Engineer: The target is a bacterial DUF7768 domain-containing protein. Its site combines helices and loops, and the binder is an antibody Fv.

Target: MTNKEYRPLVYICSKYRGDIKTNVENARKYCRFAIENMTIPIAPHLLYPQFMNDDDPNERYLAVHTINYVLLGKCRVLWVFGKEFSDGMQREIDIAKRRKMKIRYFSEEKEEQA

Starting binder: VH: QVQLQQSGPRLVRPSQTLSLTCAISGDSISDWKNKWSWIRQSPSRGLEWLGRTRVGVEDGNKYAVSVESRITVNPDTSRNQFTLQLNSVTPEDTALYYCARSKSLYGGASYFDYWGQGTLVTVSS VL: QSALTQPASVSGSPGQSITISCTGTSSNLGRRSYVHWYQQHPDKAPKVLLYENSKRPSGVSSRFSGSKSGNTASLTISGLQAEDQADYHCQSYDSSLGLVFGGGTKLTVL

Backbone model:
């Protein structure tokens, strides 16, 4: 019952801004990949944009510096996808490093990197 | 290529309703990642954001305080377009009206990346 | 009277640098606020020039730069060229009013 049912929370770190349509589609694929690899994916950039007002600087600050920060702290591992890191991704990576969290890097094709 | 094509009458009488339509091609009004706004421009007030609609999200409609009692912005998902209705107009509503798109950026601030061609609306007796 | 204050006009000669200011309050240009800048040629819709204070979209010359300090944002155009003659608008978000623009600045290249 214990280890067979346990799935760690992993934070999905991938692009959103830029080609948002493609980035959202990729993030969904990364979440599916996480499910297939016995984890529970947390992808705030797939959820919170649907009900937060990013025109408002207070809501932007809440999203990036409180919600994502707290959710990252609840996850066991940070999973980073892609070769080019946005400012938001770099911030999450830097936080994870300061917290000495395990970080795993993947290509956009979901192949683990060094 | 995203294009925004505006249509509607250019002359409106005081106290009537100003109605404009913005037809979208190359993108979908139903995509929750997009915001669809009306903005007007006059010599006395410059550019003014009037309001927006955002389909498929909570509280997707937002309006400027200056017009919130008179404005409605409605999406029409079947025709891939959205409309402006501004009630009880006065000559001070005479302006060049634009529709425009912005995108939800989550952690970034939206700017207007595509604009319609503009419609000069005169409110006059 | 716009929520954001810009000078009505600015002029400069080709090759010079000019700066256009945009002044607001803590409710629209404070610490966490972003300003966007739009360039508008005659009879054309505005086009984004800078976003989030200083970022340039693809295709915008590095001659255009921006900054924000206190409740004032600045657009700087270096190496002024004839095609820079246009109207320039700043834009932000006001906590009470929603999205707001400056009154616009007409740049004349002499």

Analyst: All structures and binding outcomes here are computed predictions, with nothing measured experimentally. Numbering is sequential along each chain, and binder residues carry a VH or VL label. Each mutant is compared with the parent, the best design so far.

Engineer: Should VH p.Tyr106Leu, in CDR-H3, be avoided?

Analyst: Yes, predicted binding drops sharply. The tyrosine nestles among target Tyr16, Pro44, His45, Tyr48, Pro49, Ala63 and Asn68, hydrogen bonding to Asn68 and, through its backbone, Asp54. Leucine reaches only target Tyr16, His45, Pro49 and Val64, without those bonds. The pocket probably needs a large ring with a polar tip.

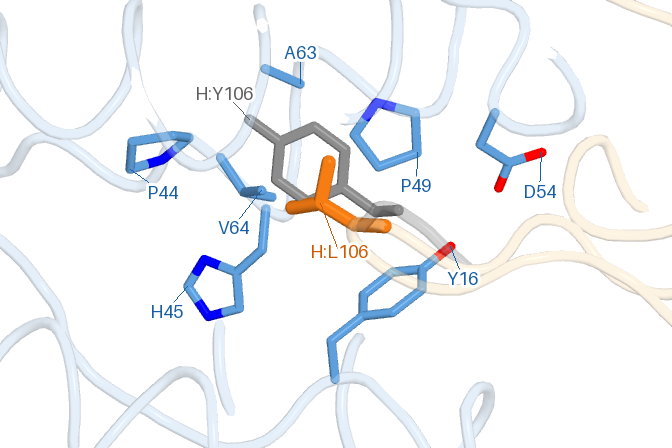
VH p.Tyr106Leu, old side chain gray and new orange, with target Tyr16, Pro44, His45, Pro49, Asp54, Ala63 and Val64 in blue. Dashes in these pictures mark polar contacts in a single prediction; some don't hold up in repeat predictions, and the text doesn't count them.

Engineer: Does VH p.Lys103Leu, also in CDR-H3, enhance binding?

Analyst: Yes, it enhances predicted binding and becomes the parent. Both side chains rest against target Ile20, but leucine plausibly suits that nonpolar neighbor better. VH Trp32 also gains contact with target Tyr16 and Val24, while VH Ser104 switches a hydrogen bond from target Asp54 to the backbone of Pro49.

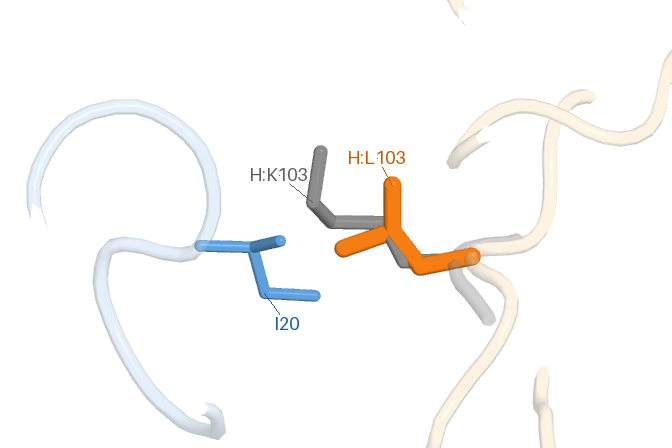
VH p.Lys103Leu beside target Ile20.

Engineer: Does VH p.Gly108Leu, in the same loop, weaken or strengthen the grip?

Analyst: It greatly weakens the modelled grip. Glycine only grazes target Arg17, Asp54 and Arg60. Leucine presses against Arg17, but the hydrogen bond from VH Ser110 to target Asp54 disappears, among other shifts. Added bulk may disturb how the loop sits.

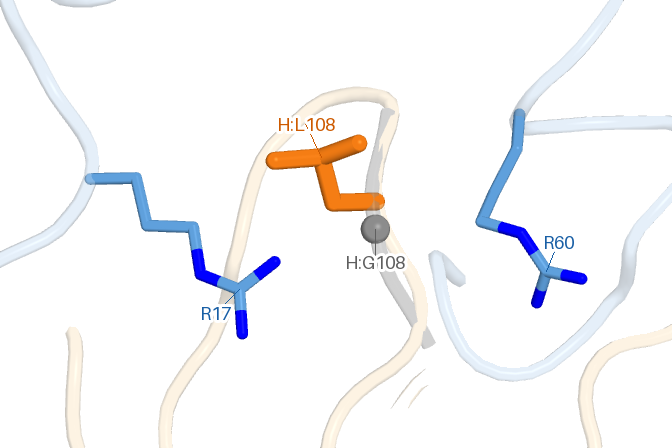
VH p.Gly108Leu with target Arg17 and Arg60.

Engineer: Should VH p.Ser110Glu, further along CDR-H3, be avoided?

Analyst: Yes, computed binding falls steeply. Serine hydrogen bonds to target Asp54. Glutamate gives that up and lies against target Asp55, which loses its contact with VL Leu99. A longer, negative side chain probably both crowds and repels this acidic loop.

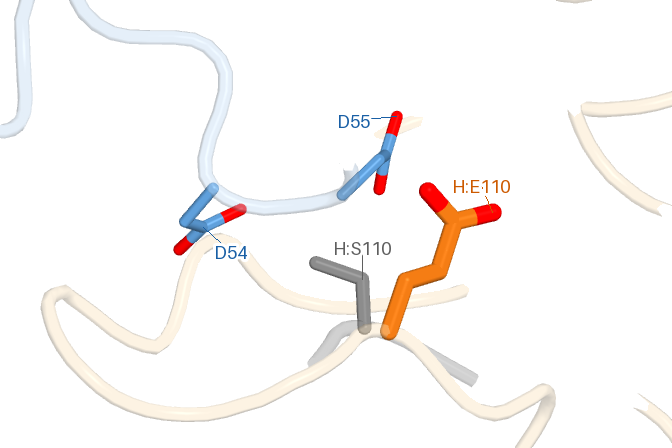
VH p.Ser110Glu with target Asp54 and Asp55.

Engineer: Does the CDR-H3 mutant VH p.Leu105Gly enhance binding?

Analyst: No, predicted binding is about the same, so the parent stays. In this parent, leucine's steady contact is a backbone hydrogen bond to target Asp54, which glycine also makes. Some contacts shift elsewhere, but the leucine side chain seems dispensable.

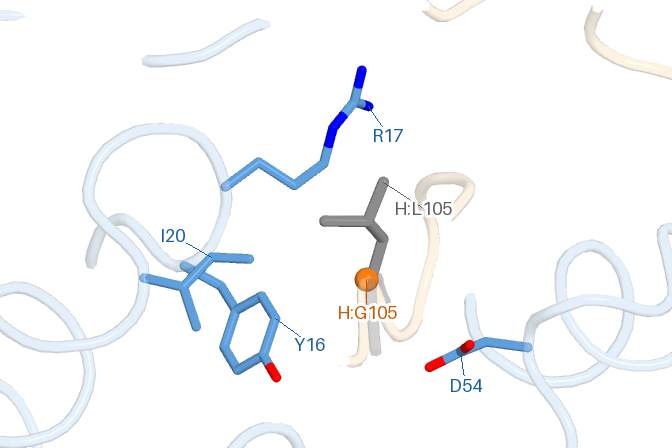
VH p.Leu105Gly with target Tyr16, Arg17, Ile20 and Asp54.

Engineer: Does VH p.Val57Thr, in CDR-H2, loosen or tighten the grip?

Analyst: Neither, the expected grip is essentially unchanged, and valine stays. Both residues touch target Gln50, and their similar branched shapes may explain the tolerance. VH Arg54 gains a hydrogen bond to the backbone of target Met52, and VH Asp59 meets target Asn53, without evident benefit.

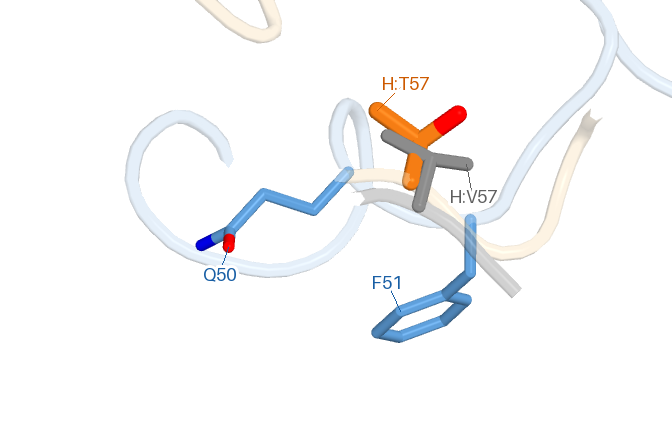
VH p.Val57Thr near target Gln50 and Phe51.

Engineer: Should VH p.Trp32Ser, in CDR-H1, be avoided?

Analyst: Yes, predicted binding drops. Tryptophan spreads across target Tyr16, Val24, Pro49 and Gln50, whereas serine makes no lasting contact. Losing the broad ring probably leaves this largely nonpolar patch uncovered.

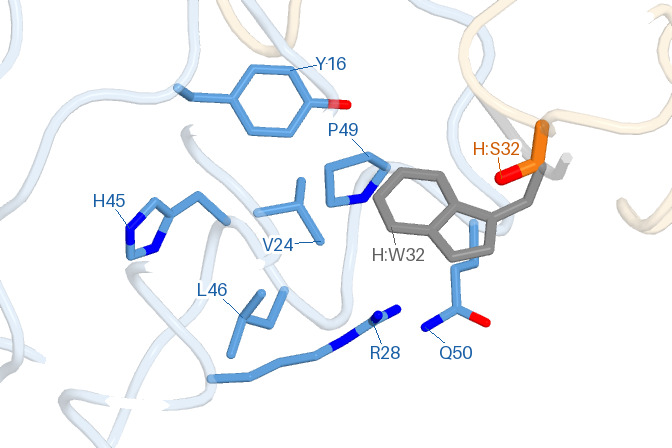
VH p.Trp32Ser with target residues including Tyr16, Val24, Pro49 and Gln50.

Engineer: Does VH p.Arg54Asn, in CDR-H2, improve binding?

Analyst: No, computed binding is about level, and the parent is kept. Arginine hydrogen bonds to the backbone of target Pro49, while asparagine has no consistent partner on the target. VH Ser110 also loses its bond to target Asp54. New hydrogen bonds may compensate, from VH Arg52 to target Asn53 and between the backbones of VH Glu58 and target Gln50.

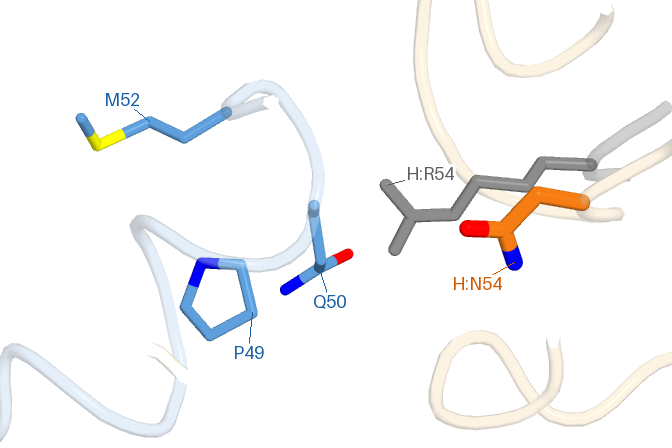
VH p.Arg54Asn with target Pro49, Gln50 and Met52.

Engineer: Back in CDR-H3, does VH p.Ser110Arg weaken or strengthen the grip?

Analyst: It weakens the predicted grip severely. Serine bonds to target Asp54, but the arginine mutant cannot be placed reliably, so contacts cannot explain the result. A positive charge might seem suited to an acidic loop, yet arginine and glutamate both fare badly, which suggests a size limit.

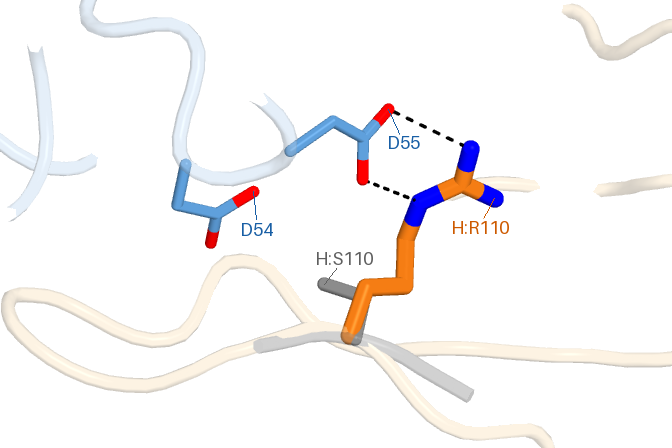
VH p.Ser110Arg with target Asp54 and Asp55.

Engineer: Should VH p.Lys33Leu, in CDR-H1, be avoided?

Analyst: No, it boosts predicted binding and joins VH p.Lys103Leu in the parent. Lysine touches only target Ile20, whereas leucine lies along Ile20, Lys21 and Val24 on that helix. Target Lys21 also gains salt bridges with VH Asp27 and VH Asp31 and a hydrogen bond with VH Asn34, although VH Trp32 leaves target Tyr16 and Val24. Leucine probably fits the nonpolar face while removing a positive charge near target Lys21. The same salt bridges appear in the neutral VH p.Leu105Gly mutant, so they alone are unlikely to explain the gain.

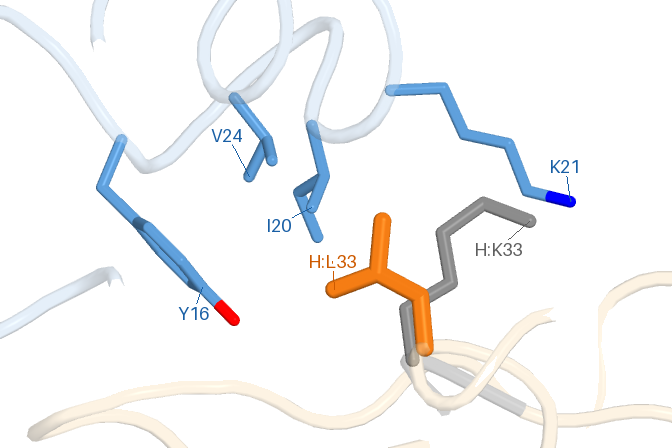
VH p.Lys33Leu with target Tyr16, Ile20, Lys21 and Val24.

Engineer: Does VH p.Leu105Phe, in CDR-H3, enhance binding?

Analyst: No, modelled binding is essentially unaltered, and the substitution is left out. In the current parent, leucine touches target Tyr16 and Ile20. Phenylalanine keeps Ile20 and the backbone bond to target Asp54, so extra nonpolar bulk appears to offer nothing here.

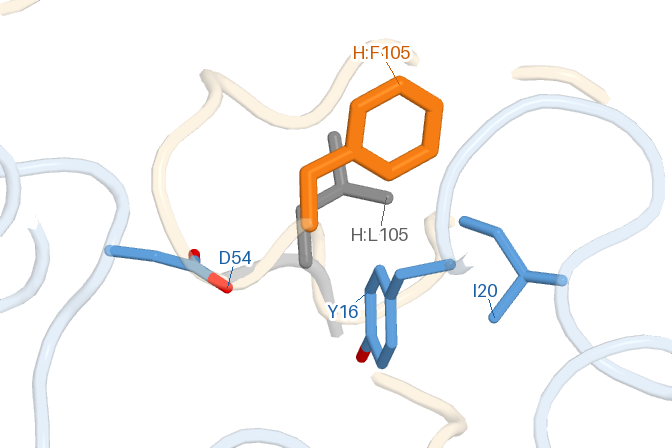
VH p.Leu105Phe with target Tyr16, Ile20 and Asp54.

Engineer: At the same position, does VH p.Leu105Glu weaken or strengthen the grip?

Analyst: It strengthens the predicted grip, and this mutant becomes the parent. Glutamate loses leucine's contact with target Tyr16 but forms a salt bridge with target Arg17, lies against Ile20 and Asp54, and retains the backbone bond to Asp54. VH Ser110 adds its own backbone bond to that aspartate. Since glycine and phenylalanine make little difference, charge pairing is the likely advantage.

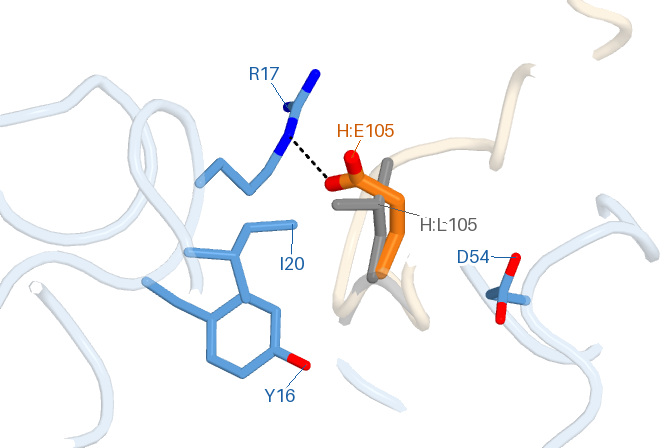
VH p.Leu105Glu with target Tyr16, Arg17, Ile20 and Asp54.

Engineer: Should VH p.Gly108Lys, also in CDR-H3, be avoided?

Analyst: Yes, expected binding drops heavily. Where glycine hardly meets the target, lysine puts a positive charge near target Arg17. VH Ser110 loses its hydrogen bonds to target Asp54, and VH Glu105 no longer leans on that residue. Repulsion may contribute, but uncharged leucine does badly too, so the loop probably needs glycine's small size or backbone freedom.

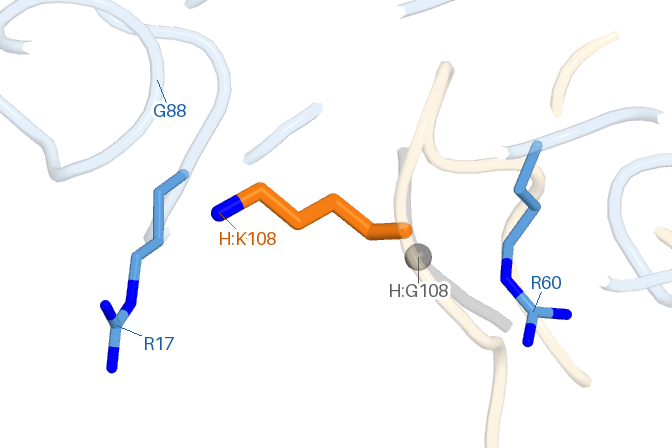
VH p.Gly108Lys with target Arg17, Arg60 and Gly88.

Engineer: Does the CDR-H3 mutant VH p.Ser110Tyr enhance binding?

Analyst: No, it greatly reduces predicted binding. Tyrosine lies against target Asp54 and Asp55 and hydrogen bonds to Asp55, but serine's bonds to Asp54 vanish, as does the contact between VL Leu99 and target Asp55. With acidic, basic and aromatic replacements all disfavored, excess size is the simplest inference.

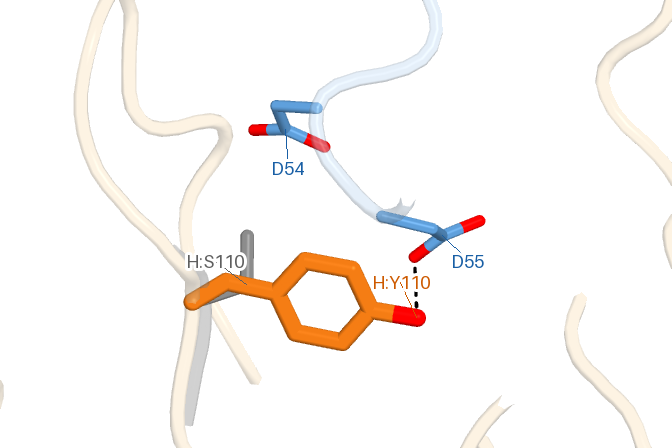
VH p.Ser110Tyr with target Asp54 and Asp55.

Engineer: Which design is best overall?

Analyst: The one carrying VH p.Lys33Leu, VH p.Lys103Leu and VH p.Leu105Glu, with VL unchanged. It is predicted to bind far better than the start, and its interface is modelled with confidence.

Final binder: VH: QVQLQQSGPRLVRPSQTLSLTCAISGDSISDWLNKWSWIRQSPSRGLEWLGRTRVGVEDGNKYAVSVESRITVNPDTSRNQFTLQLNSVTPEDTALYYCARSLSEYGGASYFDYWGQGTLVTVSS VL: QSALTQPASVSGSPGQSITISCTGTSSNLGRRSYVHWYQQHPDKAPKVLLYENSKRPSGVSSRFSGSKSGNTASLTISGLQAEDQADYHCQSYDSSLGLVFGGGTKLTVL

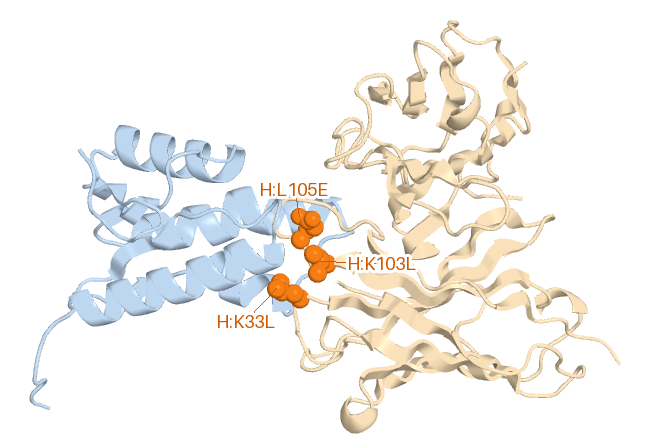
The whole final complex, target pale blue and binder pale orange, with side chains that differ from the start as orange spheres.

Engineer: What does this target want from a binder?

Analyst: The predictions favor aromatic anchors: VH Tyr106 in the pocket by target His45 and Asn68, and VH Trp32 over target Pro49 and Gln50. They prefer leucine to lysine at VH positions 33 and 103, beside target Ile20, and glutamate at VH position 105, opposite target Arg17.

VH Lys35 pairs with target Asp54 and Asp55, while VL contacts that acidic loop and the helix bearing target Arg60, though no substitution probes those binder residues. In CDR-H2, asparagine at VH position 54 or threonine at 57 is tolerated without predicted gain.

The predictions also favor keeping VH Gly108 and VH Ser110 small. The changes to avoid are enlarging either one, even when the charge looks complementary or new contacts appear, and shrinking the aromatic anchors.